# Replacements in a minibinder against leucine-responsive regulatory protein

The target is the leucine-responsive regulatory protein of Actinomycetes.

Target sequence: MTDLPKDVRGLDHIDLELLSLLRADGRMPNNALAERVGIAPSTCLTRIRRLREIGAIRGFHADVDPSWIGRPIQAMIAVRIRSDARDGIGKFAESLAGIPAVRDVYFISGNYDFLLHVAAADVDDLRSVITERLSGTRLIAGTETYLIFEHRRGG

Starting binder sequence: GLSLYDDGDYVKLYDSENNNWFIIAKRFFTEENAELILEVVEKLGFEDPEDYIRFLEIMKESIEETEQ

All structures and binding outcomes described here are computed predictions, not measurements.

## N18H

The first candidate, N18H, ranks level with the starting design, which remains the template, the best design so far and the basis for the next candidate. In this binder loop, histidine lies against the target's Thr131 and Ser135 just as asparagine does. The hydrogen bond to Ser135 uses the backbone, which may explain the tolerance.

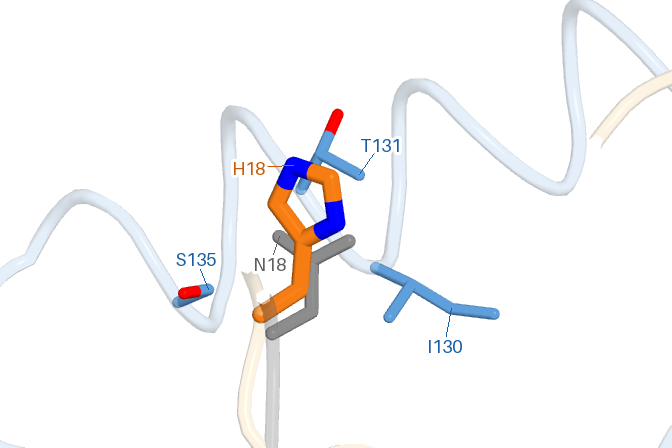
N18H, with the old side chain in gray, the new one in orange, and target residues Ile130, Thr131 and Ser135 in blue. Only one of the repeated predictions is pictured each time, with dashes for its possible hydrogen bonds; only those that persist from model to model count as bonds in the text.

## W21S

The modelled interface improves with W21S, and this candidate becomes the template. Position 21, in the binder's third strand, keeps its backbone hydrogen bonds to target Thr143 and Thr145 but gives up tryptophan's contact with Glu144. Nearby, binder Phe22 reaches target Leu126, and binder Asn20 takes over from Asn18 in bonding to target Ser135. A smaller side chain may let the paired strands settle differently.

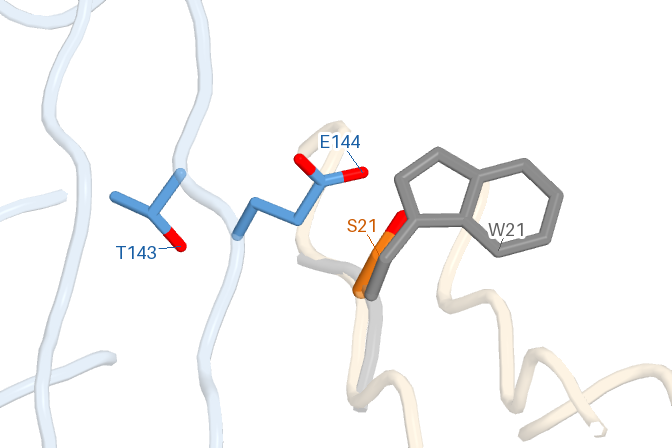
W21S beside target Thr143 and Glu144.

## L44F

L44F, in the binder's first helix, is predicted to bind more tightly and is carried forward. Both side chains rest on target Arg127, and binder Phe22 loses its contact with target Leu126, so the contacts alone do not explain the gain. An aromatic ring may offer arginine a broader, more favorable surface.

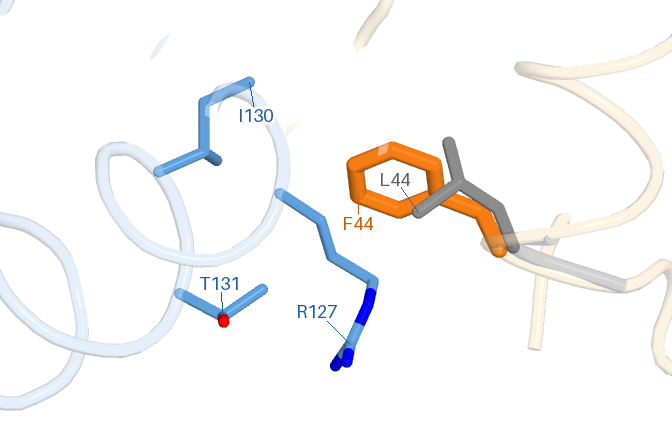
L44F with target Arg127, Ile130 and Thr131.

## N20S/I37V/E39D/K43G

Together, N20S/I37V/E39D/K43G leave the ranking about the same and are not retained. In the binder's strand, Ser20 loses asparagine's hydrogen bonds to target Ser135 and Thr143. In its helix, Val37 still meets target Phe149, Asp39 only grazes target Val123, and Gly43 trades a salt bridge with target Asp124 for a backbone hydrogen bond to Arg127. Contacts regained by binder Asn18 and Phe22 may offset the losses.

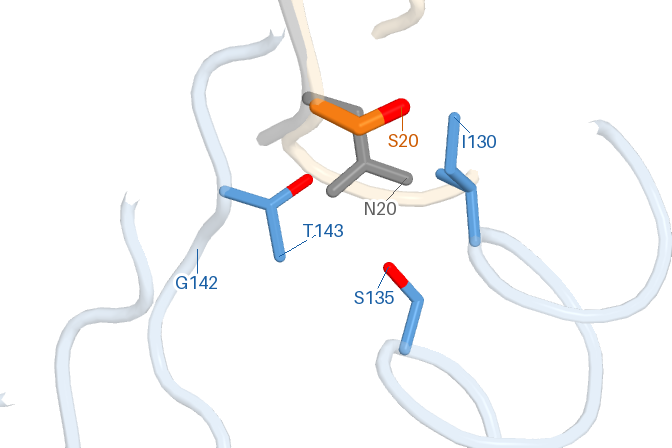
N20S among target Ile130, Ser135, Gly142 and Thr143.

## S21E/I23L/L36I/E39K

The candidate S21E/I23L/L36I/E39K ranks far lower than the template. Strand pairing survives, but binder Glu21 brings a negative charge close to target Glu144, while Leu23 leaves that residue and keeps target Tyr146. In the helix, Ile36 adds a contact with target Phe149, and Lys39 largely withdraws from target Val123. Repulsion between the glutamates is a plausible cause, although no replacement is isolated.

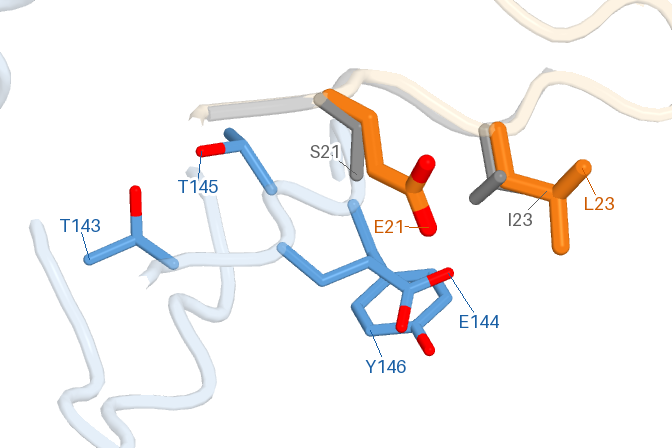
S21E and I23L opposite target Thr143, Glu144, Thr145 and Tyr146.

## N33M

N33M, in the first helix, is expected to hurt binding and is set aside. Methionine touches target Phe149 as asparagine does, but binder Leu36 loses its contact with target Ile73. The longer side chain may shift the helix enough to outweigh any benefit of a nonpolar group beside the ring.

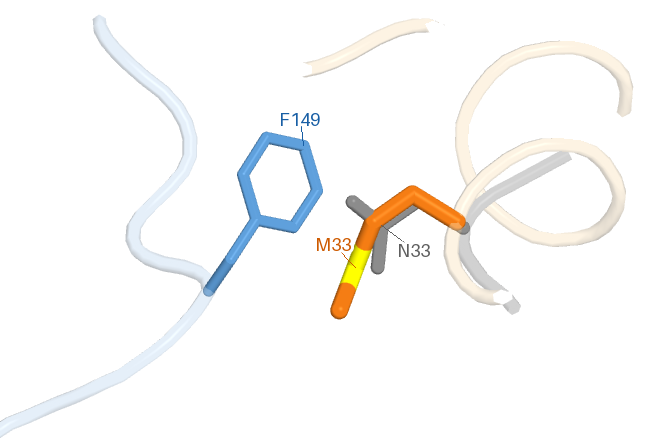
N33M next to target Phe149.

## N18L/F22S/N33F/F44Y

With N18L/F22S/N33F/F44Y, the modelled interface deteriorates sharply. Binder Phe22 covers target Ile130 and Thr145, whereas Ser22 scarcely reaches even Thr145. The other replacements stay engaged with the target: Leu18 with Thr131 and Ser135, Phe33 with Phe149, and Tyr44 with Arg127. Losing nonpolar character at position 22 may be costly, but its share cannot be separated from the rest.

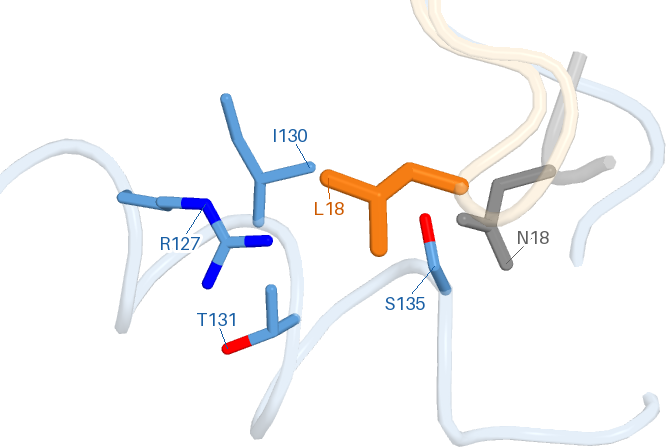
N18L with target Arg127, Ile130, Thr131 and Ser135.

## E39Y/K43R

The helix candidate E39Y/K43R is predicted to bind more weakly, so the template stands. Binder Tyr39 preserves the contact with target Val123. Arg43 retains lysine's salt bridge to target Asp124 and adds a backbone hydrogen bond to Arg127, but also brings its positive charge near that arginine. This repulsion may contribute, as may the lost contact between binder Phe22 and target Ile130.

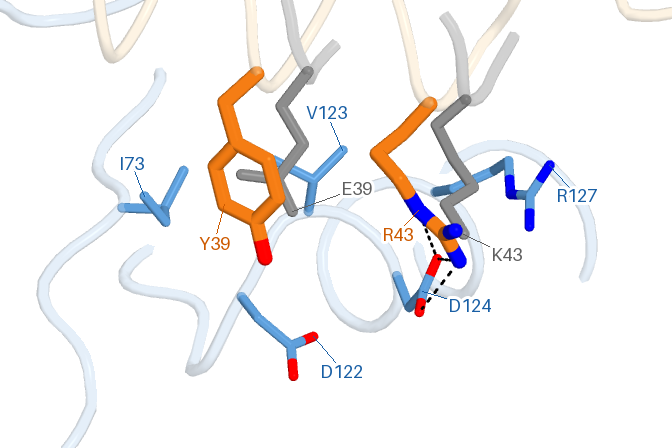
K43R and E39Y near target Ile73, Asp122, Val123, Asp124 and Arg127.

## N19R/N20S

N19R/N20S ranks higher, and both strand replacements enter the template. Binder Asn19 hydrogen-bonds to the backbone of target Ala141; the longer Arg19 instead reaches the backbone of Ser135 and Ile140, while preserving the pairing with Thr143. Ser20 again gives up asparagine's hydrogen bonds, and binder Asn18 and Phe22 regain contacts. Arginine's several donors suit exposed carbonyl groups, making it a plausible source of the gain, though it is never tested alone.

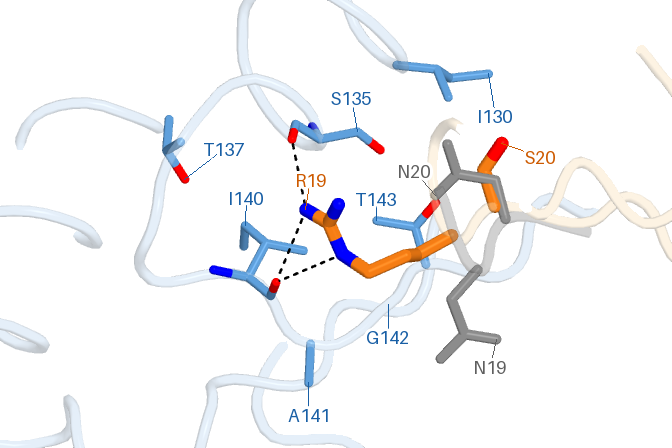
N19R and N20S with target residues including Ser135, Ile140, Ala141 and Thr143.

## F22W

Enlarging the strand's aromatic residue through F22W gives a candidate that ranks worse. Tryptophan meets the same target residues as phenylalanine now does: Leu126, Ile130, Thr145 and Leu147. Binder Leu36, however, moves from target Phe149 to Leu147, suggesting that the extra bulk disturbs neighboring packing.

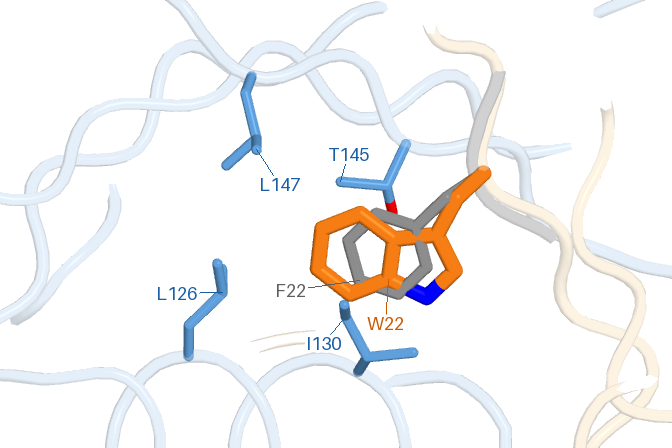
F22W amid target Leu126, Ile130, Thr145 and Leu147.

## S20P

Predicted binding is much weaker with S20P. Proline sits against target Ile130, which serine only brushes, but binder Phe22 loses target Leu126 and Leu147, and binder Asn18 loses target Thr131. Proline restricts the backbone and lacks an amide hydrogen, so it probably distorts the pairing strand.

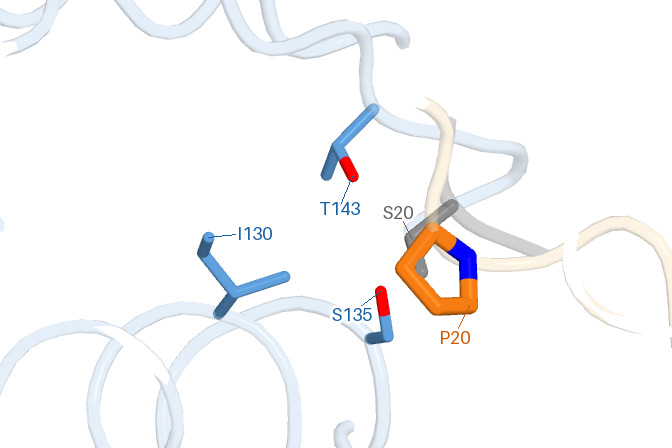
S20P beside target Ile130, Ser135 and Thr143.

## N18V/I23D

N18V/I23D ranks far worse and is discarded. The candidate cannot be placed reliably on the target, so its contacts are unknown. In the template, loop residue Asn18 meets target Thr131 and Ser135, while strand residue Ile23 lies against target Glu144 and Tyr146. Aspartate would remove that nonpolar surface and put like charges together, a possible explanation that does not exclude a role for Val18.

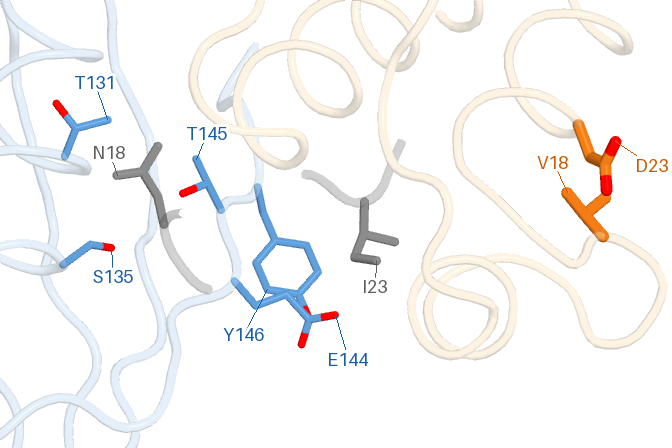
I23D and N18V laid onto the template's pose, with target Thr131, Ser135, Glu144, Thr145 and Tyr146.

## F22Y

F22Y is expected to hurt binding severely. Tyrosine keeps target Ile130 and Thr145 but loses Leu126 and Leu147, and the binder's helix sheds contacts with target Leu147 and Phe149. New hydrogen bonds from binder Ser20 do not compensate. The added hydroxyl probably suits this largely nonpolar patch poorly in both length and polarity.

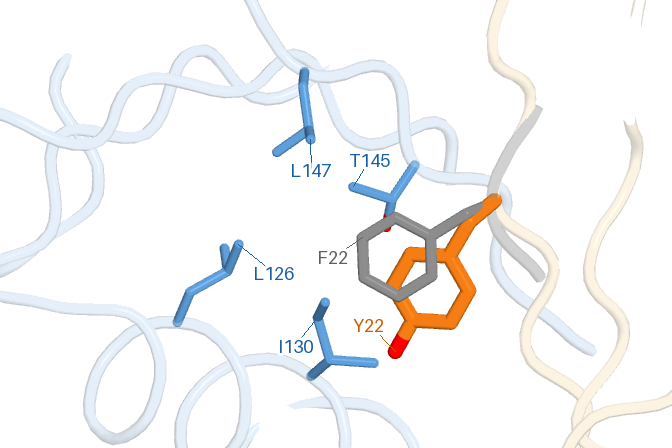
F22Y with target Leu126, Ile130, Thr145 and Leu147.

## D7E/F22I/F28S/K43E

The combination D7E/F22I/F28S/K43E ranks better and becomes the template. In the binder's helix, Glu43 forms a salt bridge with target Arg127 in place of lysine's bridge with Asp124, whose like charge stays close. Strand residue Ile22 retains only a glancing contact with target Thr145, so phenylalanine's extensive packing is dispensable in this setting. In the loops, Ser28 still touches target Phe149, and position 7 has no steady target contact before or after. The charge reversal may help, but no single replacement can be credited.

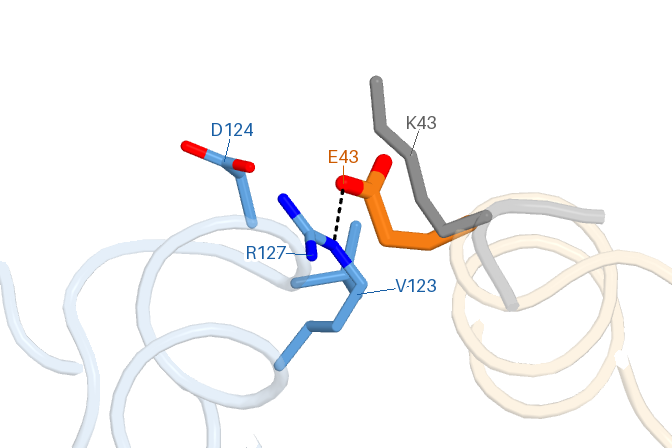
K43E facing target Val123, Asp124 and Arg127.

## N18Y

N18Y makes little difference to the ranking and is not kept. Tyrosine reproduces the loop's contacts with target Thr131 and Ser135, including the backbone hydrogen bond. The salt bridge from binder Glu43 to target Arg127 disappears without evident cost, which cautions against treating it as essential.

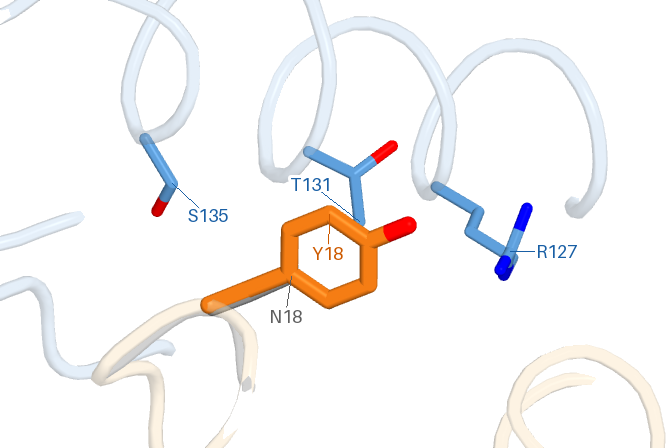
N18Y near target Arg127, Thr131 and Ser135.

## E39D

Predicted binding is essentially unchanged by E39D, and the template stays as it is. Both acidic side chains reach target Val123 from the binder's helix, so the extra length of glutamate appears unimportant.

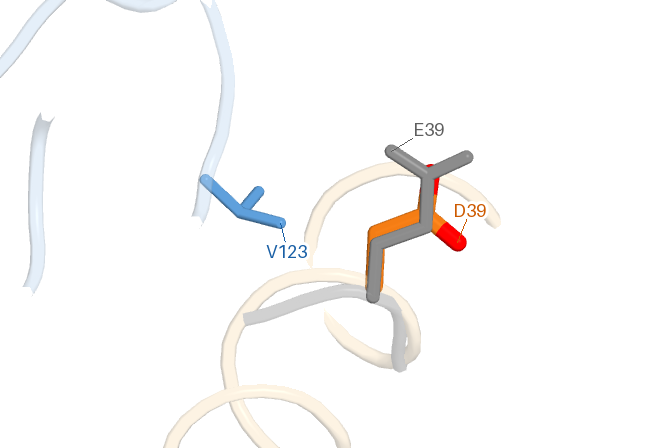
E39D beside target Val123.

## The design carrying D7E/N19R/N20S/W21S/F22I/F28S/K43E/L44F

The best design overall carries these eight replacements. It ranks far higher than the starting binder, and its interface is predicted with confidence.

Final sequence: GLSLYDEGDYVKLYDSENRSSIIIAKRSFTEENAELILEVVEEFGFEDPEDYIRFLEIMKESIEETEQ

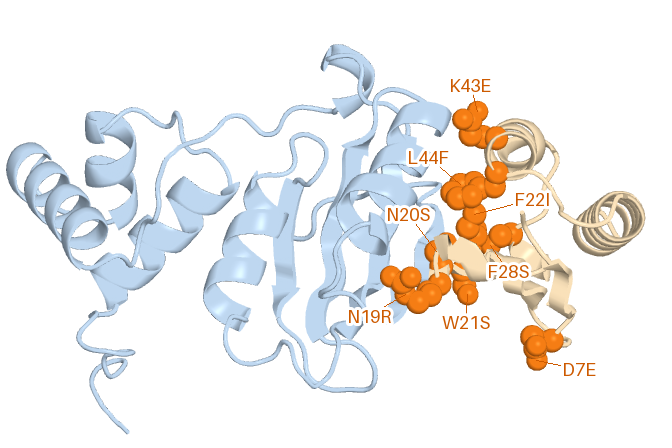
The final complex, with the target in pale blue, the binder in pale orange, and side chains that differ from the start as orange spheres.

The predictions favor a binder strand whose positions 19, 21 and 23 pair through the backbone with target Thr143 and Thr145. The preferred strand has arginine at 19 to reach the target backbone, introduced together with serine at 20, a small uncharged residue at 21, and nonpolar isoleucine at 23 against target Glu144 and Tyr146. Loop position 18 accepts asparagine, histidine or tyrosine.

The binder's helix supplies most of the remaining interface. Aliphatic residues at 36, 37 and 40 cover target Ile73, Val123, Leu147 and Phe149, and phenylalanine is favored over leucine at 44, against target Arg127. Glutamate at 43 is compatible with that arginine, and either acid serves at 39.

The predictions disfavor proline at 20, tyrosine or tryptophan at 22, and methionine at 33. Less certainly, because the evidence comes from combined replacements, they argue against serine at 22, arginine at 43, and acidic residues at 21 or 23 beside the target's Glu144.